Scientist: The surface this antibody Fv covers is a set of strands and a neighbouring helix, with hydrophobic side chains lying among charged ones. It belongs to dihydroorotate dehydrogenase from Actinomycetes, possibly just one domain of it.

The target sequence: MDTAGDYEFAPLRIPPGTSRSAAATMLSLQSDVGGWELARLQLHADGTRKVILRRRARLSYLPKPVI

The starting Fv: VH: QVQLVQSGAEVKKPGASVKVSCKASGYTLTIDRMHWVRQAPGQGLEWMGYINSNSGRTSYHQNFKDRVTMTRDTSISTAYMELSRLRSDDTAVYYCAREYFELDSDEKPSIWGQGTTVTVSS VL: DIVMSQSPSSLSASVGDRVTITCKSSQSLYESILDENMLAWYQQKPGKSPKLLIYWASKLYSGVPDRFSGSGSGTDFTLTISSLQPEDFATYYCQQRYSDVTFGQGTKLEIK

A model of the two together, with the target as the first chain:
């Protein structure tokens, strides 16, 4: 768990072959369950999405990202 | 193609409230935040806060936290900003601005509404 | 709040000129976890909403002409227009996204 200032960061990997709608659903669930927001998304040539999420540090009592 | 379309201009008296809407036209499946930014005549941009579109969580700038309420209705893809106890120095153009990541690119697009003029005069 | 100070407040220039605008923040905008400086540049014309030019200090937003460039890190940032065009006369704002959002005061670029 990485922290900078008032924010907590967490990585999330979305596998290659995941559709746009499935990826959006996975990310939306992180927001609903853990209060996560997108900080960075990198789409790699093989289709992997490497995501960094952030949330206010005071929300660290909520769940970490899961797939 | 995503666009943000805001409600029309408002004229209000001091002490009233105003509620500005910001509708996303076009369909998007991304996580995002909706920011609200205002600009008084001849002045710079002033950030008011944001709402997380998915969770409904908000963060308000200190100058507005006692008077602003940001909400959204996900069923109609619309965000709202309500400012209460209006004063003449609340006269400004109010913008919504959406930030989200494209799921097929590394870019972090920033899309702004056209602005809503709110005039507060006695 | 992170304070964002722009310089100059206004300037006059001619078509074809090279223009630089600076922005200083009251604290570093470098986010080590992301390895990015959380600084953006916006252009605003009268009566229009702001348009993104540069994000993460130096990355050119899609559709923005490559005469625009951004540089700098930490607390000191520069927007450069390499050869000014008639459509570039506008007000320019820097914006930090390190912690919440703060805009600079703006730099008005006028035709000489």
């Amino acid at each position: 768990m990485d922290t900078a200032g008032d924010y907590e960061f967490a990585p999330l990997r979305i596998p290659p072959g995941t559709s746009r709608s499935a990826a959006a659903t996975m990310l939306s669930l992180q927001s609903d369950v853990g209060g996560w927001e997108l900080a960075r998304l990198q789409l790699h040539a093989d289709g992997t999405r490497k995501v960094i999420l952030r949330r206010r540090a005071r929300l660290s009592y909520l769940p970490k990202p899961v797939i | 193609q995503v666009q943000l379309v805001q409600s029309g201009a408002e004229v209000k008296k001091p002490g009233a409230s105003v509620k500005v809407s910001c509708k996303a036209s076009g369909y998007t499946l991304t996580i995002d935040r909706m920011h609200w930014v205002r600009q008084a005549p001849g002045q710079g941009l002033e950030w008011m806060g944001y709402i997380n579109s998915n969770s409904g969580r908000t963060s308000y700038h200190q100058n507005f936290k006692d008077r602003v309420t940001m909400t959204r209705d996900t069923s109609i893809s619309t965000a709202y900003m309500e400012l209460s106890r209006l004063r003449s120095d609340d006269t400004a153009v109010y913008y919504c601005a959406r930030e989200y990541f494209e799921l097929d690119s590394d870019e972090k697009p920033s899309i702004w509404g056209q602005g809503t003029t709110v005039t507060v005069s006695s | 709040d992170i304070v964002m100070s722009q310089s100059p407040s206004s300037l006059s220039a001619s078509v074809g000129d090279r223009v630089t605008i600076t922005c200083k923040s009251s604290q570093s905008l470098y986010e080590s976890i992301l390895d990015e400086n959380m600084l953006a540049w916006y252009q605003q014309k009268p009566g229009k909403s702001p348009k993104l030019l540069i994000y993460w200090a130096s990355k050119l937003y899609s559709g923005v002409p490559d005469r625009f460039s951004g540089s700098g890190s930490g607390t000191d940032f520069t927007l450069t227009i390499s050869s000014l065009q008639p459509e570039d006369f506008a007000t320019y704002y820097c914006q930090q996204r390190y912690s919440d959002v703060t805009f600079g005061q703006g730099t008005k670029l006028e035709i000489k």

Colleague: Binder residues are marked VH or VL and numbered sequentially along each chain, without an antibody scheme. All structures and changes in binding here come from computation, not measurement.

Scientist: The first trial is VH R33W. Arg33 forms a salt bridge with target Glu37 but sits near the like charge of target Arg54. Does the swap improve predicted binding?

Colleague: No, predicted binding declines sharply, and the start remains our reference, the best design so far. The variant cannot be placed reliably on the target, so its contacts are unknown. Losing the salt bridge, adding a bulky ring, or both may be responsible.

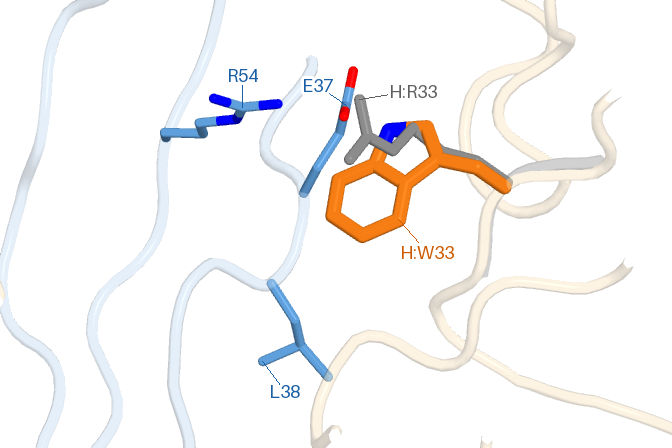
VH R33W laid onto the starting pose, with the old side chain gray, the new one orange, and target Glu37, Leu38 and Arg54 blue. Throughout, dashed lines are the polar contacts of just the one model drawn; the description keeps to bonds found in a majority of the models.

Scientist: VL Glu31, in CDR-L1, rests against target Phe9. Would E31R hurt the binder's grip?

Colleague: No, it is predicted to improve it, and this becomes the reference. Arg31 still meets Phe9, while VH Tyr50 and Asn54 settle against target Glu37 and Ser28, respectively. A positive charge may suit the target's acidic N-terminal stretch, though the local contacts don't establish that.

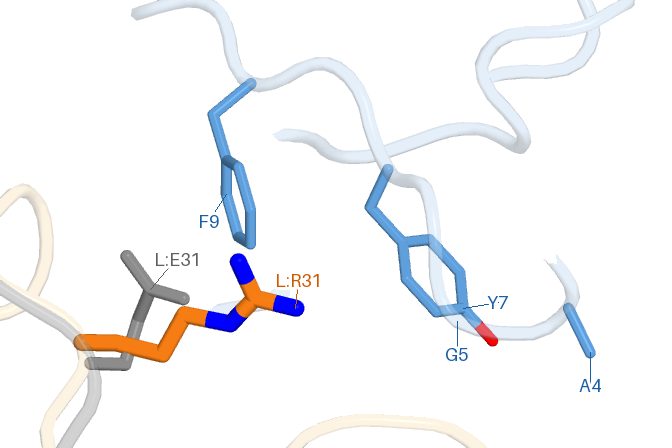
VL E31R beside target Ala4, Gly5, Tyr7 and Phe9.

Scientist: VH Asp104, in CDR-H3, pairs with target Arg20 and Arg49. Does D104W make the binder less effective?

Colleague: Yes, less effective in the prediction, so Asp104 stays. Tryptophan lies against Arg20, but the salt bridges disappear, as does VH Leu103's contact with that arginine. This basic patch apparently needs a negative partner.

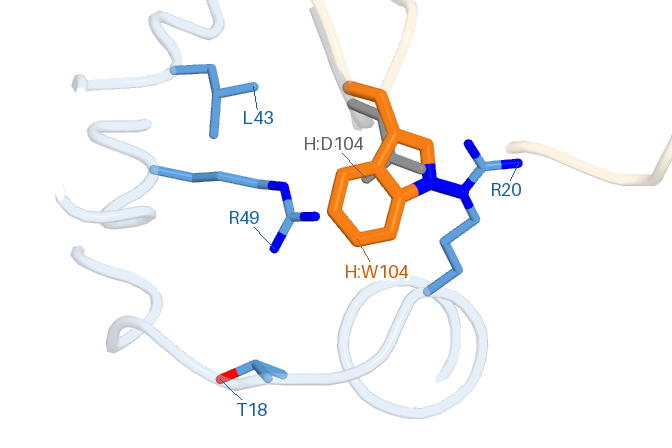
VH D104W with target Thr18, Arg20, Leu43 and Arg49.

Scientist: Next door, VH Ser105 only grazes target Leu41 and Leu43. Does S105T improve on the reference?

Colleague: No, computed binding is on a par, and the swap is dropped. Threonine skims the same leucines, so its extra methyl probably buries little. Elsewhere, VH Arg57 reaches target Gly35.

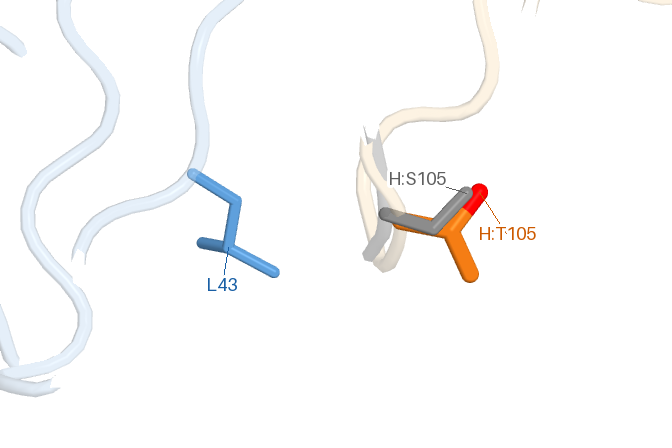
VH S105T near target Leu43.

Scientist: VH Asp106 hydrogen-bonds to the backbone of target Leu43. Would D106T loosen the grip?

Colleague: No, binding is expected to hold steady, and the reference stands. Threonine keeps that bond, and VH Arg57 again meets target Gly35. The charge at VH position 106 seems dispensable.

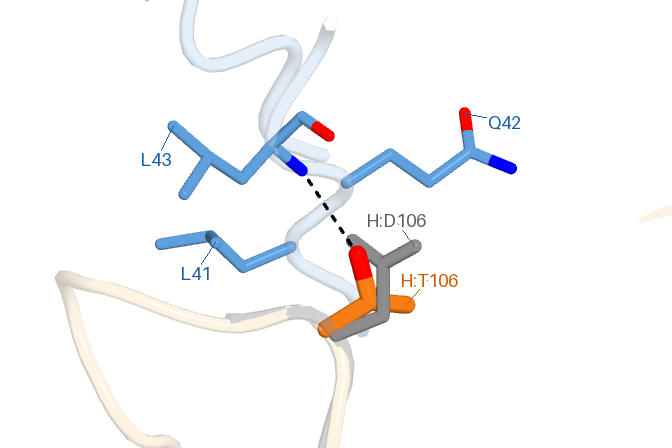
VH D106T alongside target Leu41, Gln42 and Leu43.

Scientist: Now take VL K59T with VL R97D. Lys59, in CDR-L2, has no lasting target contact, and Arg97, in CDR-L3, lies near target Arg54. Is this version less effective?

Colleague: No, it is modelled as more effective, and both swaps enter the reference. Thr59 stays off the target, and Asp97 just brushes Arg54. VH Asn52 gains a hydrogen bond to target Glu37, VH Arg57 touches target Gly35, and VL Arg31 forms a salt bridge with target Asp6. Relief of charge repulsion is plausible, but neither swap is tested alone.

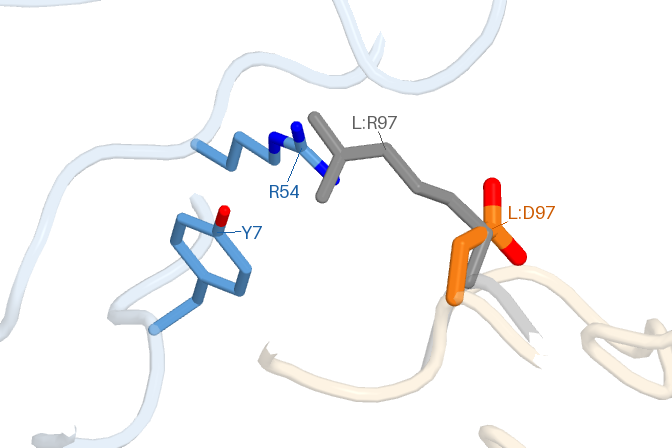
VL R97D with target Tyr7 and Arg54.

Scientist: VH Ser110, in CDR-H3, makes no consistent contact with the target. Does S110V improve binding?

Colleague: No, the prediction is about level, so Ser110 stays. Valine doesn't engage the target either. The bridge from VL Arg31 to target Asp6 disappears, which suggests it isn't essential.

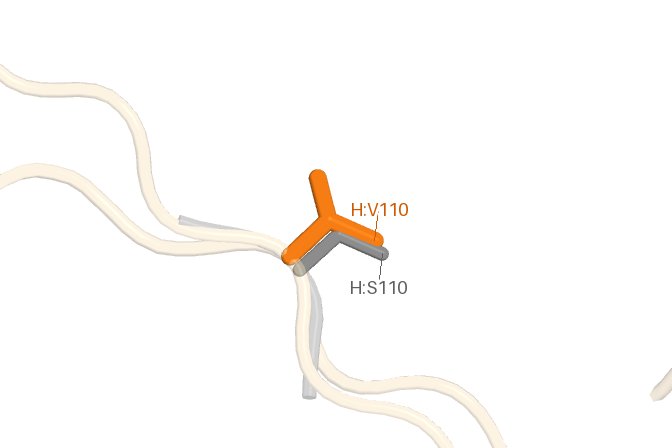
VH S110V, with no target residue close enough to draw.

Scientist: VH Ile31, in CDR-H1, nestles against target Leu27, Ser28 and Leu38, while VH Asp104 pairs with target Arg20 and Arg49. Would I31Y with D104W hurt the grip?

Colleague: Yes, predicted binding weakens, and neither is kept. Tyr31 touches target Ala24 in place of those partners, and Trp104 again lacks the salt bridges. VL Ser99 also loses a backbone hydrogen bond to target Tyr7. D104W was unfavourable alone and could explain the decline, leaving tyrosine's effect uncertain.

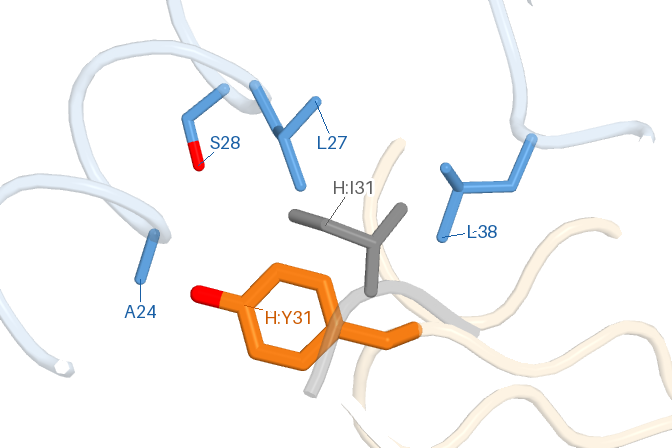
VH I31Y among target Ala24, Leu27, Ser28 and Leu38.

Scientist: VH Asp32, also in CDR-H1, has no regular partner on the target. Does D32S make the binder less effective?

Colleague: No, it is computed to be about equally effective, and the reference is unchanged. Serine finds no partner either, which probably explains the indifference.

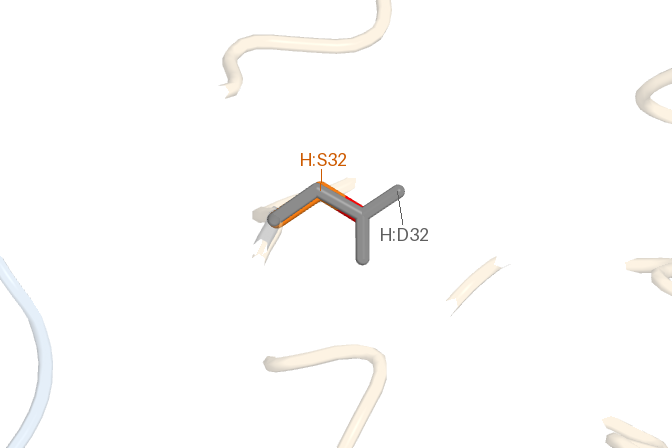
VH D32S, with no target residue within drawing range.

Scientist: VH Arg57, in CDR-H2, leans on target Gly35, and VH Ser105 skims target Leu41 and Leu43. Does R57S with S105I improve binding?

Colleague: No, modelled binding is comparable, so both are set aside. Ser57 lets go of Gly35, and Ile105 only brushes Leu43. Both positions look peripheral, although opposing effects could cancel.

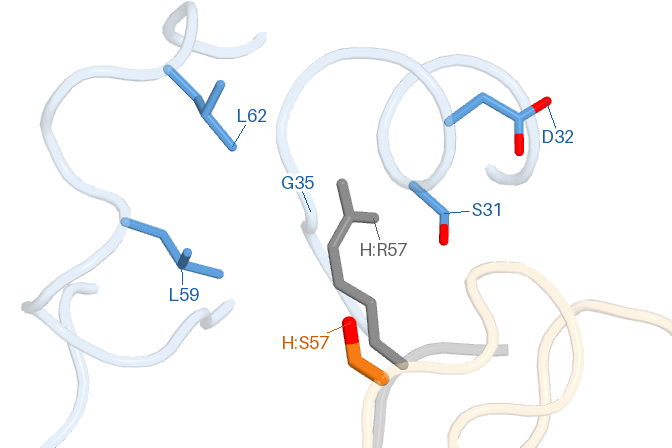
VH R57S near target Ser31, Asp32, Gly35, Leu59 and Leu62.

Scientist: VH Phe101, in CDR-H3, lies across target Leu38, Ala39 and Arg40. Would F101I weaken the grip?

Colleague: No, predicted binding holds steady, and the reference keeps Phe101. Isoleucine still covers Leu38 and Arg40, though it misses Ala39, and VH Ile31 slips off Leu38. An aromatic ring seems unnecessary on this strand.

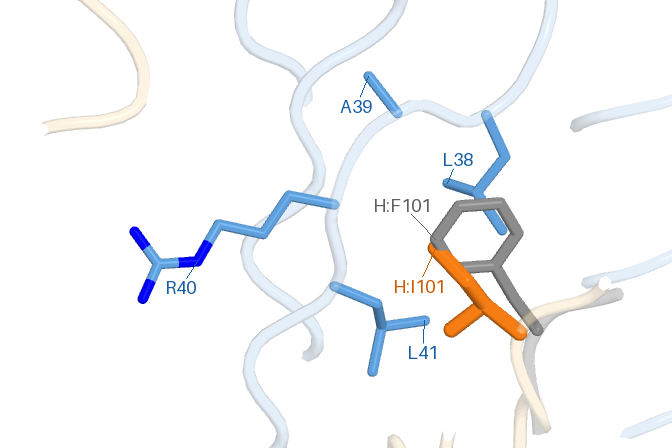
VH F101I beside target Leu38, Ala39, Arg40 and Leu41.

Scientist: VH Pro109, further along CDR-H3, has no stable contact with the target. Does P109N render the binder less effective?

Colleague: No, it is predicted to be more effective and becomes the reference. Asn109 makes no stable contact either, so contacts don't explain the gain. Replacing proline might let the loop settle more comfortably.

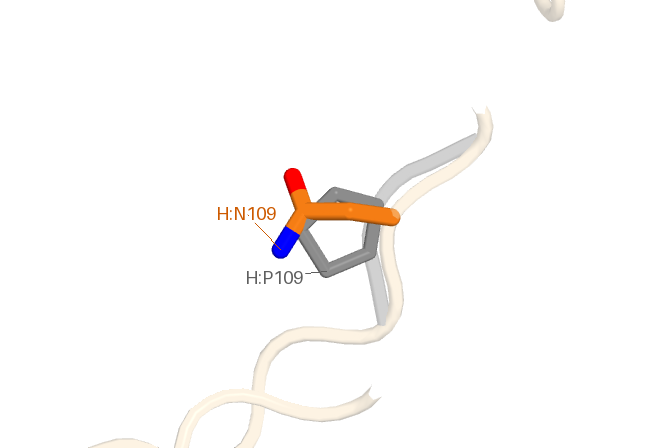
VH P109N, with no target residue near enough to show.

Scientist: In CDR-L1, VL Leu34 touches target Phe9 and Ile52 and makes a backbone hydrogen bond to target Arg40. VL Glu36 lies along that arginine in a salt bridge. Does L34P with E36D improve binding?

Colleague: No, computed binding declines, and the reference stands. Pro34 keeps leucine's partners and also presses against Arg40, while Asp36 retains the bridge but loses the close packing. Among other shifts, VH Asn52 loses its bond to target Glu37. A stiffer backbone or a shorter acid could disturb the fit, but their effects can't be separated.

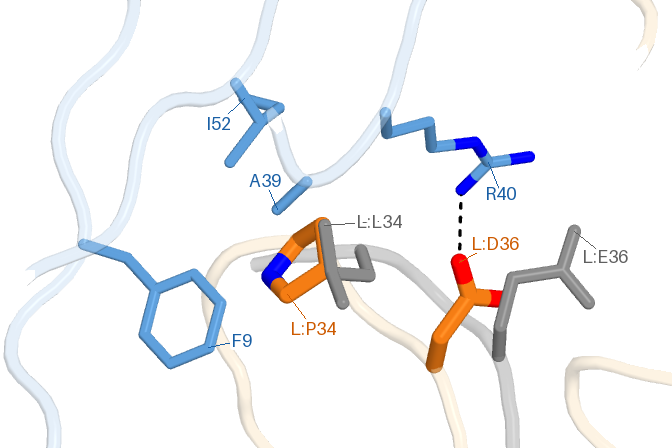
VL L34P and E36D with target Phe9, Ala39, Arg40 and Ile52.

Scientist: Back at VH Phe101, over target Leu38, Ala39 and Arg40, would F101A hurt the grip?

Colleague: Yes, it is expected to weaken binding, so Phe101 remains. Alanine hardly reaches Leu38 and leaves the others uncovered. Since isoleucine is tolerated, hydrophobic bulk is probably what matters.

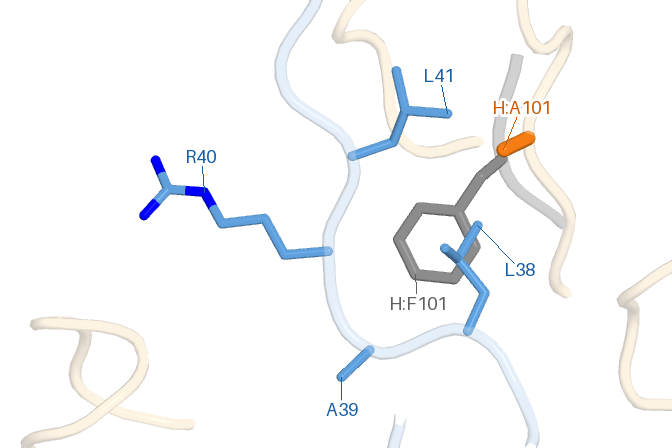
VH F101A beside target Leu38, Ala39, Arg40 and Leu41.

Scientist: VH Ser59, in CDR-H2, hydrogen-bonds to target Arg56, and VL Asp97 grazes target Arg54. Does VH S59E with VL D97L make the binder less effective?

Colleague: No, it is about equally effective as modelled, and neither is adopted. Glu59 forms salt bridges with target Arg56 and Arg58, while Leu97 still only grazes Arg54. Exposed bridges may add little, and VL position 97 may just need to avoid positive charge. Alternatively, a gain from one swap masks a loss from the other.

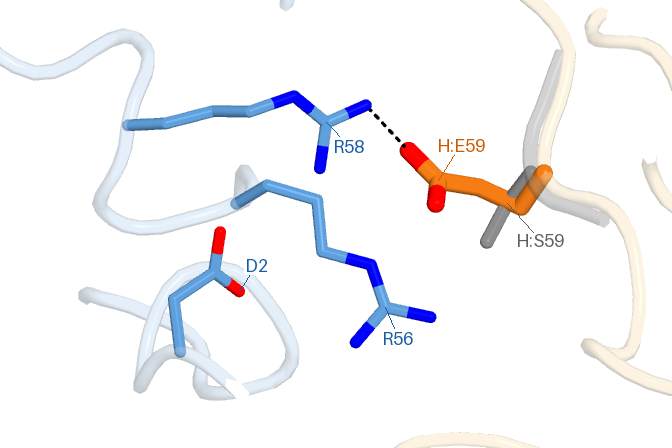
VH S59E with target Asp2, Arg56 and Arg58.

Scientist: Which design comes out best overall?

Colleague: The one carrying VH P109N and VL E31R, K59T and R97D. It is predicted to bind far better than the start, with a confidently modelled interface.

Its sequence: VH: QVQLVQSGAEVKKPGASVKVSCKASGYTLTIDRMHWVRQAPGQGLEWMGYINSNSGRTSYHQNFKDRVTMTRDTSISTAYMELSRLRSDDTAVYYCAREYFELDSDEKNSIWGQGTTVTVSS VL: DIVMSQSPSSLSASVGDRVTITCKSSQSLYRSILDENMLAWYQQKPGKSPKLLIYWASTLYSGVPDRFSGSGSGTDFTLTISSLQPEDFATYYCQQDYSDVTFGQGTKLEIK

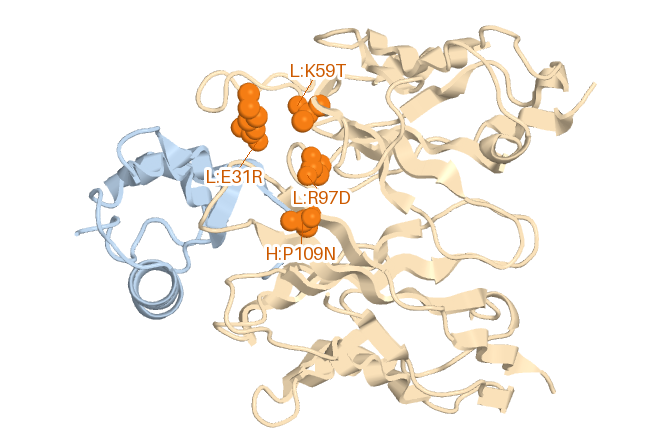
The whole final complex, with the target pale blue, the binder pale orange and side chains that differ from the start as orange spheres.

Scientist: What does this target want from a binder?

Colleague: The predictions favor matched charges: arginine at VH 33 for target Glu37, and aspartate at VH 104 for target Arg20 and Arg49. The best design also sets VL Glu36 against target Arg40 and VL Asp100 against target Arg56, and arginine is preferred to glutamate at VL 31.

They also favor a sizeable hydrophobic side chain at VH 101 over target Leu38 and Arg40, and keeping VL Leu34 against target Phe9 and Ile52. At VH 106, aspartate or threonine can bond to the target's backbone, and at VH 109 asparagine is preferred to proline. They argue against tryptophan at VH 33 or 104, alanine at VH 101, VL L34P combined with E36D, and, more tentatively, a positive charge at VL 97 beside target Arg54.